Changing a minibinder against a pyridoxamine 5'-phosphate oxidase domain

The target, a pyridoxamine 5'-phosphate oxidase N-terminal domain-containing protein: MEVVEDTLDAELEDFLARPLFCHLGTESPDGPRVSPLWFLWEDGALWIIATRSDKTFPERIEADPRTAVSIVDFDPETGRVEHVGLRGRASVEPFDGDRGERLLTQYLGPDESEWDETFRGLDEVAERYVFVRFVPETVVERDQSYAGSL

The starting binder, a 93-residue minibinder: GGSSSSSEQLEKMLALSDAEFEAKVDRLEAQIQILEAKTKKSGNPSQQKEVEKIKEKFAELEELMDDGDYVEAKKLYLKIVALIQWFYIIYAD

Predicted complex (target, then binder):
């Protein structure tokens, strides 16, 4: 992975552990598409839960694996603006319930007893889901804050 | 600088005045109506079933507010928001 720019004080792993949306850019014959998604950063890859029956980006990735990801953490009250931009390639992988649970923990918190029942037991219907695995080739880590971290 | 966790989201919710929270609940109701309209248009039974689940939880939220239990209502609000975000991530293309 080539680091094109790094002005971000946060470690990449710490930034990517925040419950932010990633914006996944995919190629298609009809032009590029951008999808806002939950993600997990694990094992040098960004992991995204999807279904083939409801989403088209898994099929687009299988046809053209070139992808990009943009993630922004913006707080207008403090003027904090942090940006991670990734370019690389993705693949469609079998769903893994343990990895799915770790992804959900990032957004729902560590206490599964507080989760809605919809989120408990994804592994019982694992055949419904796939993972998109995105492997970055280049990264930009940029602090664009306009008030500074006061 | 870094943030934010599910506990930080709850802390911010709990700090809202009753009027501020009530305005968010009105907005949530409007979001659910939009979601219901989308699922009626698509005709997808799985999506309709998920929206009916969300509507049932919203009715529970309104009941908690009627009972004056705003702490539990604010917790349920965040659960409903998570279900709505999950719907867009999994079902909406």
């Amino acid at each position: 992975m080539e680091v094109v720019e790094d002005t971000l004080d946060a470690e990449l792993e710490d930034f990517l552990a925040r419950p932010l949306f990633c914006h996944l850019g995919t190629e298609s014959p009809d032009g590029p598409r951008v999808s806002p998604l939950w993600f997990l950063w694990e094992d040098g890859a960004l992991w995204i839960i999807a279904t083939r029956s409801d989403k088209t980006f898994p099929e687009r990735i299988e046809a053209d694996p070139r992808t990009a990801v943009s993630i922004v953490d913006f707080d207008p009250e403090t003027g904090r603006v942090e940006h991670v931009g990734l370019r690389g390639r993705a693949s469609v992988e079998p769903f893994d319930g343990d990895r799915g649970e770790r992804l959900l923990t990032q957004y729902l918190g560590p206490d599964e007893s507080e989760w809605d029942e919809t989120f408990r037991g994804l592994d019982e219907v694992a055949e419904r889901y796939v993972f998109v695995r995105f492997v970055p080739e280049t990264v930009v880590e940029r602090d664009q804050s306009y008030a500074g971290s006061l | 600088g870094g943030s934010s966790s599910s506990s930080e989201q709850l802390e911010k919710m709990l700090a809202l005045s009753d009027a501020e929270f009530e305005a968010k609940v009105d907005r949530l109701e409007a979001q659910i109506q939009i979601l219901e309209a989308k699922t009626k248009k698509s005709g997808n039974p799985s999506q309709q079933k998920e929206v009916e689940k969300i509507k049932e939880k919203f009715a529970e939220l309104e009941e908690l507010m009627d009972d004056g239990d705003y702490v539990e209502a604010k917790k349920l609000y965040l659960k409903i928001v998570a279900l709505i975000q999950w719907f867009y991530i999994i079902y909406a293309d």

The binder lays its fourth helix against a hydrophobic patch that includes target Trp38, Ile49, Phe119 and Tyr129. Beside it lie the target's acidic Glu114, Asp116 and Glu117, and a polar region around Arg33, Asp54, Lys55, Thr56 and Arg128. All structures here are computer models, and all binding effects are predicted from them, not measured. Each mutant is compared with the parent sequence, the best binder so far.

Do Lys79 to Asn and Ile90 to Gln help or hurt? Binder Lys79 rests against target Glu114 and hydrogen-bonds to its backbone, while Ile90 lies against target Tyr129 and makes a backbone bond to Thr51. Neither, by prediction, so the parent stays. Asn79 keeps the backbone bond, and Gln90 trades Tyr129 for hydrogen bonds to target Ile49 and Thr51, which may offset the loss.

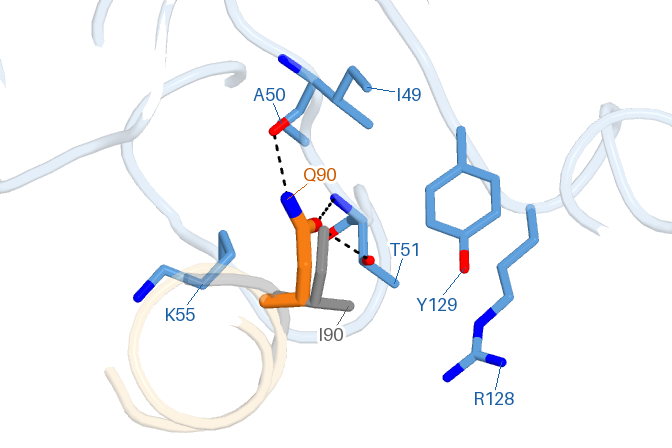
Ile90 to Gln, with the old side chain gray, the new one orange, and target residues including Ile49, Thr51 and Tyr129 blue. In every panel, a dashed line is a polar contact in that particular model; the text follows the consensus of the predictions, so the two can differ.

How do Gly1 to Glu and Trp86 to His change affinity? Binder Gly1 grazes target Arg80, while Trp86 nestles among target Trp38, Ile49, Leu104, Phe119, Leu122 and Tyr129. They probably lower it sharply. The model cannot place this mutant reliably, most likely because the smaller, more polar histidine fills that hydrophobic pocket poorly.

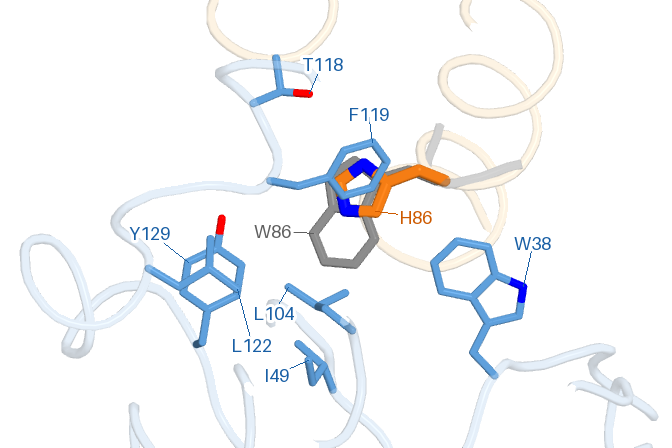
Trp86 to His among target Trp38, Ile49, Leu104 and Phe119.

Is binding impaired by Ser46 to Glu and Gln85 to Asp? Binder Ser46, in the third helix, has no lasting target contact, and Gln85 leans on target Trp38. Not at all; predicted binding is enhanced, and this mutant becomes the parent sequence. Glu46 also makes no lasting contact here, while Asp85 meets both target Phe21 and Trp38. The shorter side chain may fit better, but either change could be responsible.

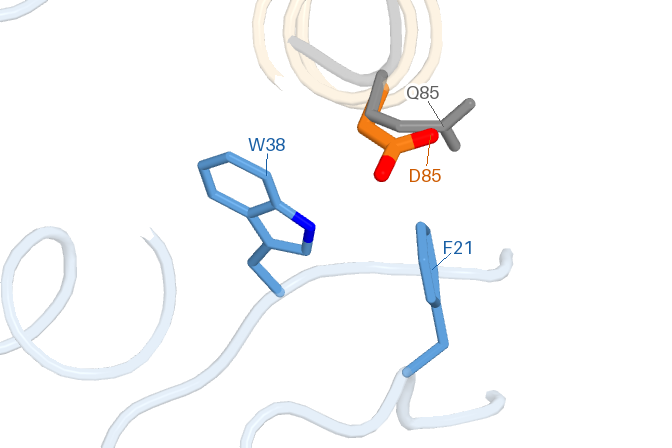
Gln85 to Asp beside target Phe21 and Trp38.

What would you expect from Tyr91 to Phe and Asp93 to Ser? Binder Tyr91 touches target Asp54 and hydrogen-bonds to Arg128; Asp93 forms a salt bridge with target Arg33 and hydrogen-bonds to Thr56. Expect much weaker binding. Phe91 keeps only Asp54, and Ser93 merely brushes target Arg33 and Lys55. Binder Glu46 pairs with target Arg128, but that apparently cannot replace the lost polar bonds.

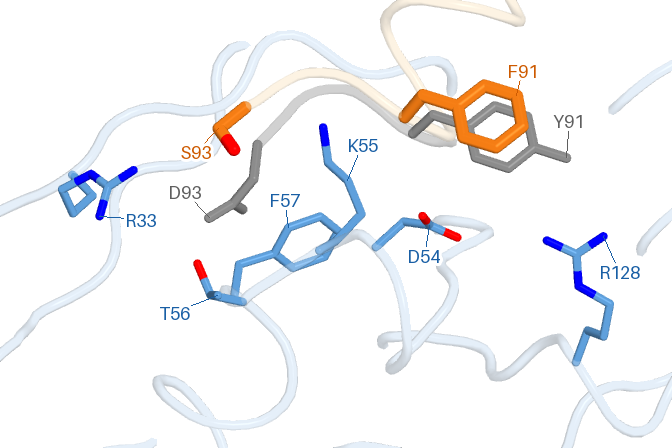
Tyr91 to Phe and Asp93 to Ser near target Arg33, Asp54, Thr56 and Arg128.

Do Trp86 to Leu and Tyr91 to Asn help or hurt? Binder Trp86 fills the hydrophobic pocket, and Tyr91 lies against target Asp54 and Arg128. They are predicted to hurt badly, and no dependable complex emerges. Leucine is hydrophobic but may be too small for the pocket, though losing the ring at 91 could also matter.

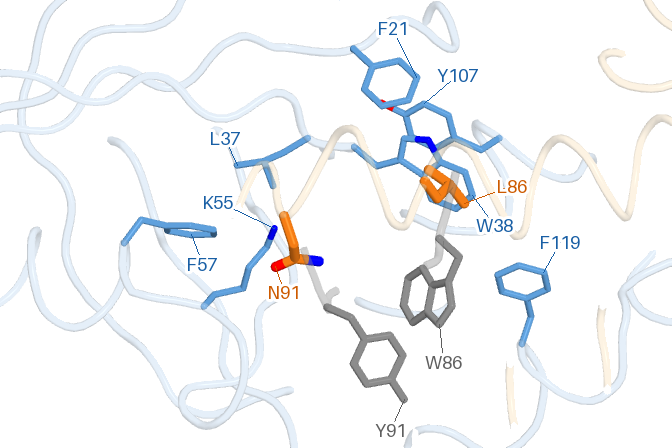
Trp86 to Leu and Tyr91 to Asn, laid onto the parent's pose, with target Phe21, Trp38, Lys55 and Phe119.

How do Leu83 to Ala and Tyr91 to Asp change affinity? Binder Leu83 covers target Asp116, Thr118 and Phe119, and Tyr91 meets target Asp54 and Arg128. They probably lower it greatly. The binder's placement becomes uncertain. Alanine offers little surface to bury, and Asp91 would bring a negative charge near target Asp54; either could be costly.

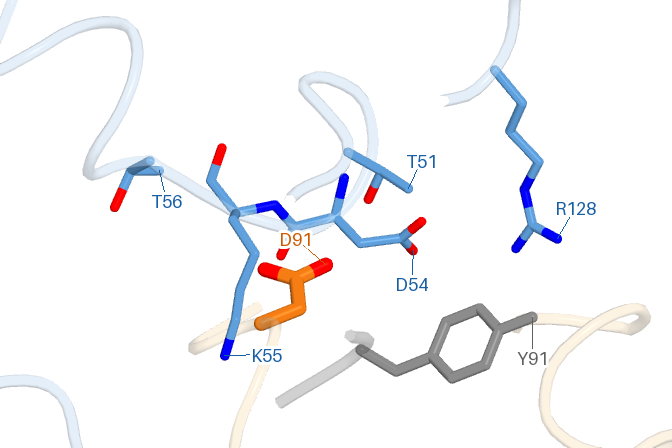
Tyr91 to Asp, laid onto the parent's pose, near target Asp54, Lys55 and Arg128.

Is binding impaired by Ser4 to Leu and Gln31 to Ala? Binder Ser4 skims target Arg18 and Pro19, and Gln31, in the second helix, has no regular partner on the target. No, it is predicted to be preserved, and the parent stays. Leu4 only grazes target Pro19 and Ala31 remains free, so both positions seem peripheral. Binder Tyr91 loses its hydrogen bond to target Arg128 with no evident net cost.

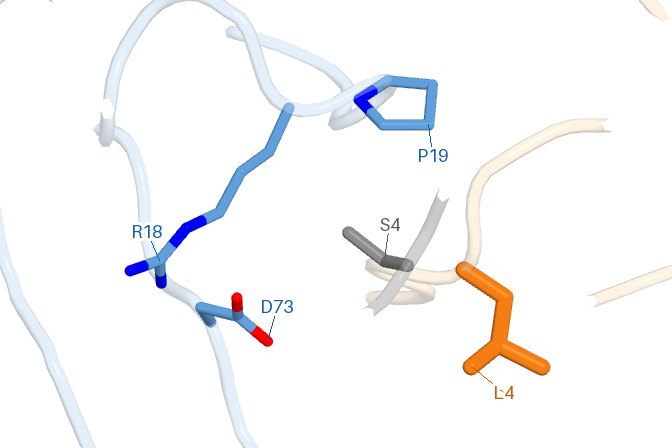
Ser4 to Leu near target Arg18, Pro19 and Asp73.

What would you expect from Glu50 to Tyr and Leu83 to Pro? Binder Glu50 just reaches target Thr118, while Leu83 sits against target Asp116, Thr118 and Phe119. Expect far weaker binding. The model finds no convincing arrangement. Proline cannot donate a backbone hydrogen bond and probably distorts the fourth helix, though Tyr50 may contribute.

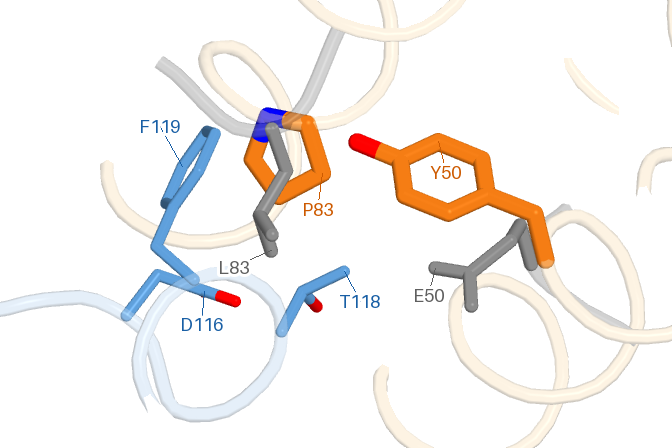
Glu50 to Tyr and Leu83 to Pro beside target Asp116, Thr118 and Phe119.

Do Asn44 to Val and Trp86 to Ile help or hurt? Binder Asn44, in a loop, brushes target Asp54, and Trp86 occupies the hydrophobic pocket. They hurt greatly in the prediction, leaving the binder without a settled position. Like histidine and leucine, isoleucine lacks tryptophan's broad double ring. Each came with another change, but the pattern suggests that the pocket needs that bulk.

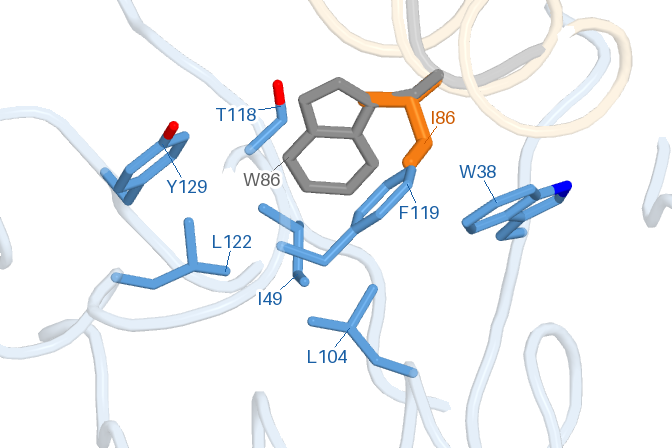
Trp86 to Ile, laid onto the parent's pose, among target Trp38, Ile49, Phe119 and Tyr129.

How do Ser6 to Gly and Ala82 to Leu change affinity? Binder Ser6 lightly touches target Leu108, Gly109 and Pro110, and Ala82 rests on target Phe119. They probably leave it about unchanged, so neither is kept. Gly6 loses touch with the target, and Leu82 reaches target Trp38 and Leu108 in place of Phe119. Binder Trp86 also loses target Tyr129, so gains and losses may cancel.

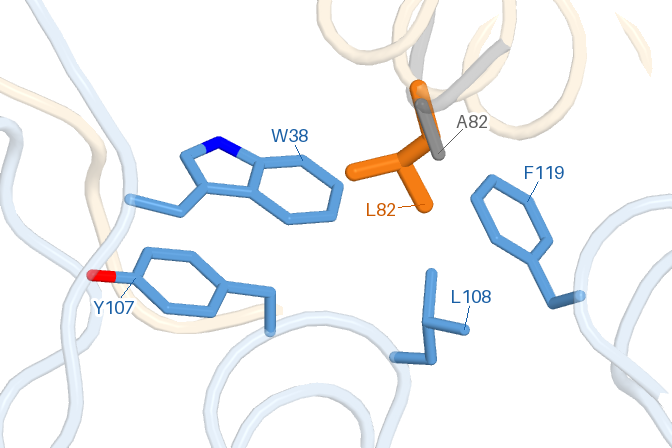
Ala82 to Leu near target Trp38, Leu108 and Phe119.

Is binding impaired by Asp85 to Glu and Ile90 to Tyr? Binder Asp85 lies against target Phe21 and Trp38, and Ile90 now only skirts target Ile49, Thr51, Tyr129 and their neighbors. Yes, predicted binding is severely impaired. Glu85 adds a hydrogen bond to target Trp38, and Tyr90 adds one to the target's Ile49 backbone, but binder Tyr91 loses target Asp54 and Arg128. The larger side chains may push the helix end out of place.

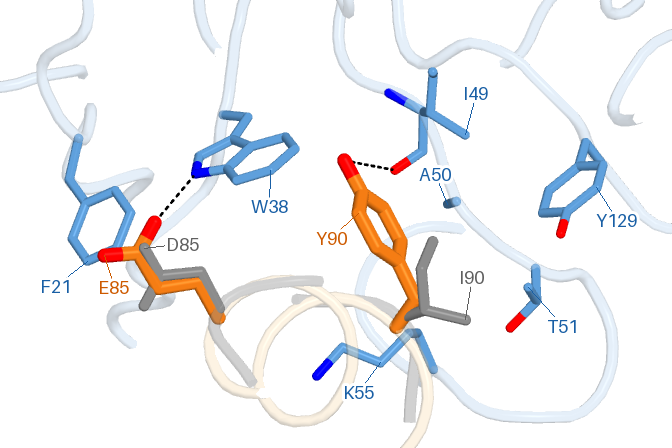
Asp85 to Glu and Ile90 to Tyr near target Phe21, Trp38, Ile49 and Ala50.

What would you expect from Tyr91 to Trp and Asp93 to Asn? Binder Tyr91 contacts target Asp54 and Arg128, while Asp93 bonds to target Arg33 and Thr56. Expect weaker binding. Trp91 keeps both neighbors but not the hydrogen bond to Arg128. Asn93 resembles aspartate in shape yet loses the salt bridge and hydrogen bonds, suggesting that the negative charge matters.

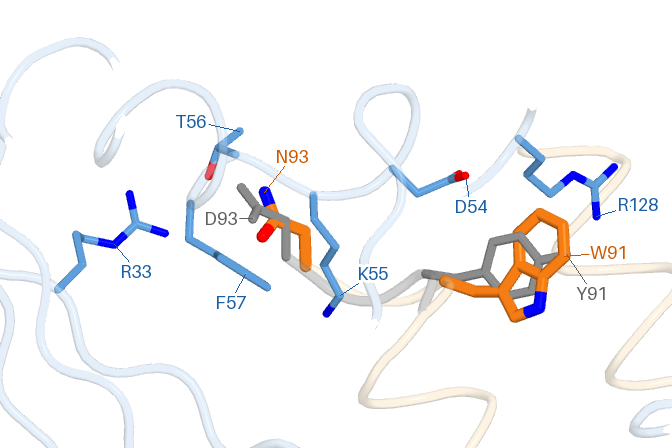
Tyr91 to Trp and Asp93 to Asn near target Arg33, Asp54, Thr56 and Arg128.

Do Lys57 to Arg and Ile89 to Tyr help or hurt? Binder Lys57 forms salt bridges with target Asp116 and Glu117, and Ile89 tucks against target Phe21, Leu37 and Trp38. They are predicted to hurt a great deal. Arg57 keeps the salt bridges, while Tyr89 leaves Phe21 and hydrogen-bonds to the target backbone at Trp38 and Ile49. These contacts do not explain the drop, though the ring may crowd the site.

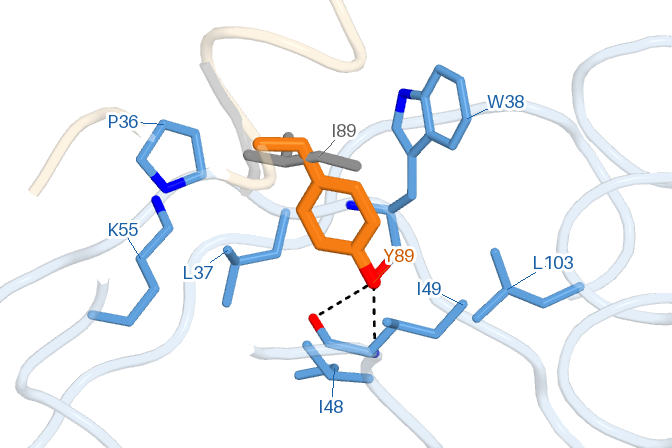
Ile89 to Tyr among target Leu37, Trp38, Ile48 and Ile49.

How do Ser3 to Gly and Lys79 to Thr change affinity? Binder Ser3 grazes target Arg80, and Lys79 makes a salt bridge and a hydrogen bond with target Glu114. They probably leave it much the same, and the parent stays. Gly3 brushes target Arg18, and Thr79 gives up both bonds to Glu114. Together with the earlier asparagine, this suggests that the charge at 79 is dispensable.

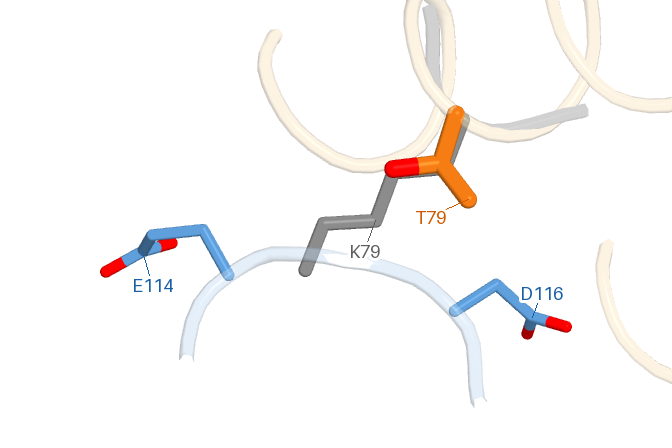
Lys79 to Thr beside target Glu114 and Asp116.

Is binding impaired by Ser6 to Pro and Lys53 to His? Binder Ser6 skims the target around Leu108 and Gly109, and Lys53 hydrogen-bonds to target Thr118. Not at all; the model finds it enhanced, and this mutant becomes the parent sequence. Pro6 settles against target Leu108 and Gly109, while His53 hydrogen-bonds to target Asp116 and touches Glu117. Binder Asn44 gains a bond to target Asp54, and Lys57 loses its bridge to target Asp116. Closer packing by either ring could explain the gain.

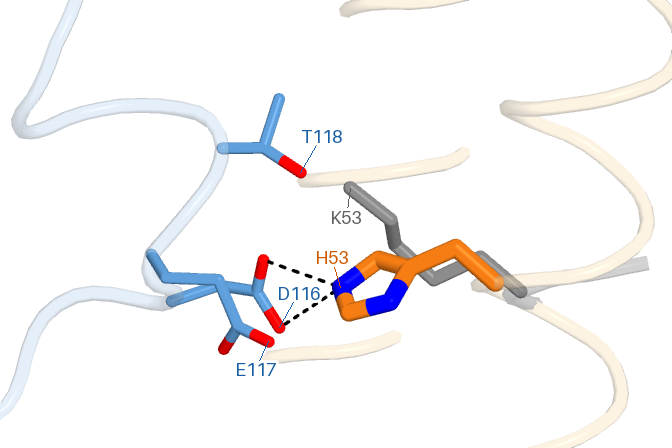
Lys53 to His beside target Asp116, Glu117 and Thr118.

What would you expect from Thr39 to Ala and Tyr91 to Phe? Binder Thr39 makes no consistent target contact, and in this parent Tyr91 simply rests on target Asp54. Expect roughly unchanged binding, so the parent stays. Ala39 remains free and Phe91 keeps Asp54, so the hydroxyl seems unnecessary here. That points to Asp93 as the larger loss when Phe91 came with Ser93, although the parent was different then.

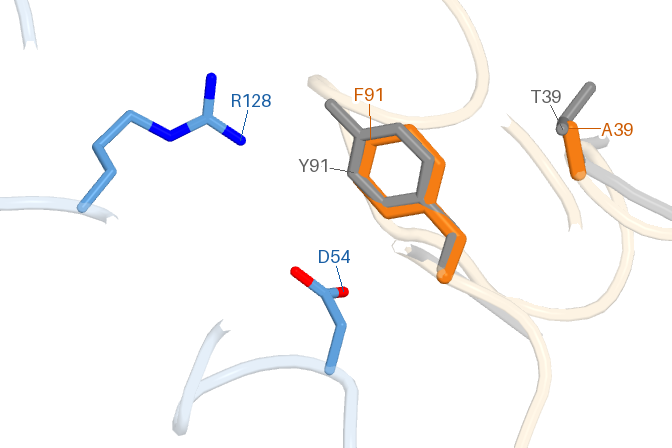
Thr39 to Ala and Tyr91 to Phe, with target Asp54 and Arg128.

Do His53 to Arg and Leu83 to Phe help or hurt? Binder His53 engages target Asp116 and Glu117, and Leu83 covers target Asp116, Thr118 and Phe119. They hurt heavily, by prediction. Arg53 switches to target Thr118, as the original lysine did, and Phe83 keeps leucine's neighbors, but binder Ala82 loses target Phe119. The bulkier ring may wedge the helix away, although the two changes cannot be separated.

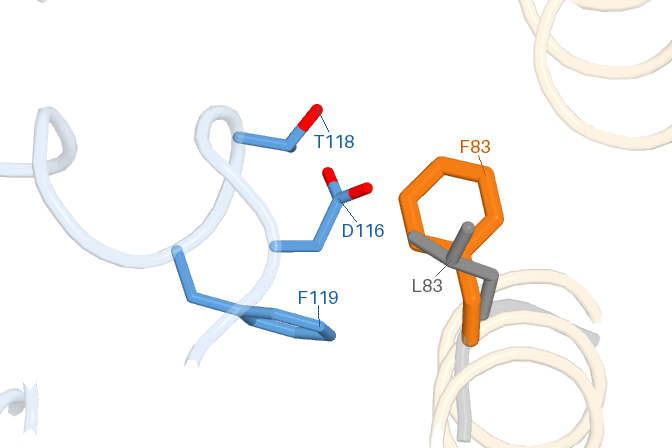
Leu83 to Phe against target Asp116, Thr118 and Phe119.

The best design overall carries Ser6 to Pro, Ser46 to Glu, Lys53 to His and Gln85 to Asp. It is predicted to bind better than the starting binder, and in its confidently modelled interface Glu46 forms a salt bridge with target Arg128.

Its sequence: GGSSSPSEQLEKMLALSDAEFEAKVDRLEAQIQILEAKTKKSGNPEQQKEVEHIKEKFAELEELMDDGDYVEAKKLYLKIVALIDWFYIIYAD

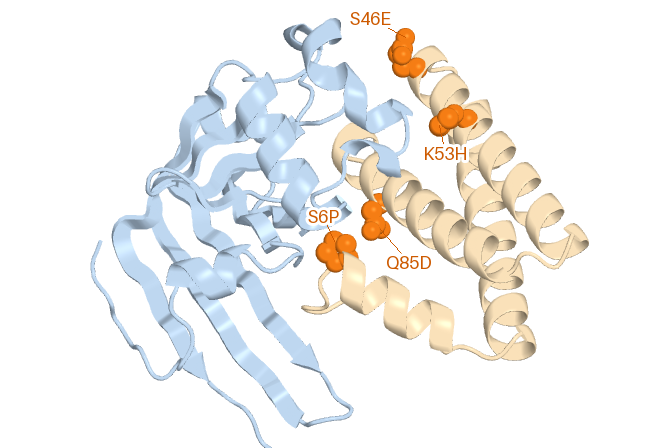
The final complex, with the target pale blue, the binder pale orange and the side chains that differ from the start as orange spheres.

Because the changes came in pairs, what this target wants is partly inferred. The predictions favor an interface carried by the binder's fourth helix and tail: tryptophan at 86 in the hydrophobic pocket, leucine at 83 against target Phe119, isoleucine at 89 against target Trp38, an aromatic ring at 91 beside target Asp54, and aspartate at 93 facing target Arg33 and Thr56. They also favor Asp85 together with Glu46, and His53 together with Pro6, while binder positions 3, 4, 31, 39, 79 and 82 appear tolerant. They argue against shrinking Trp86, putting alanine, proline or phenylalanine at 83, placing tyrosine at 89 or 90, and removing the charge at 93.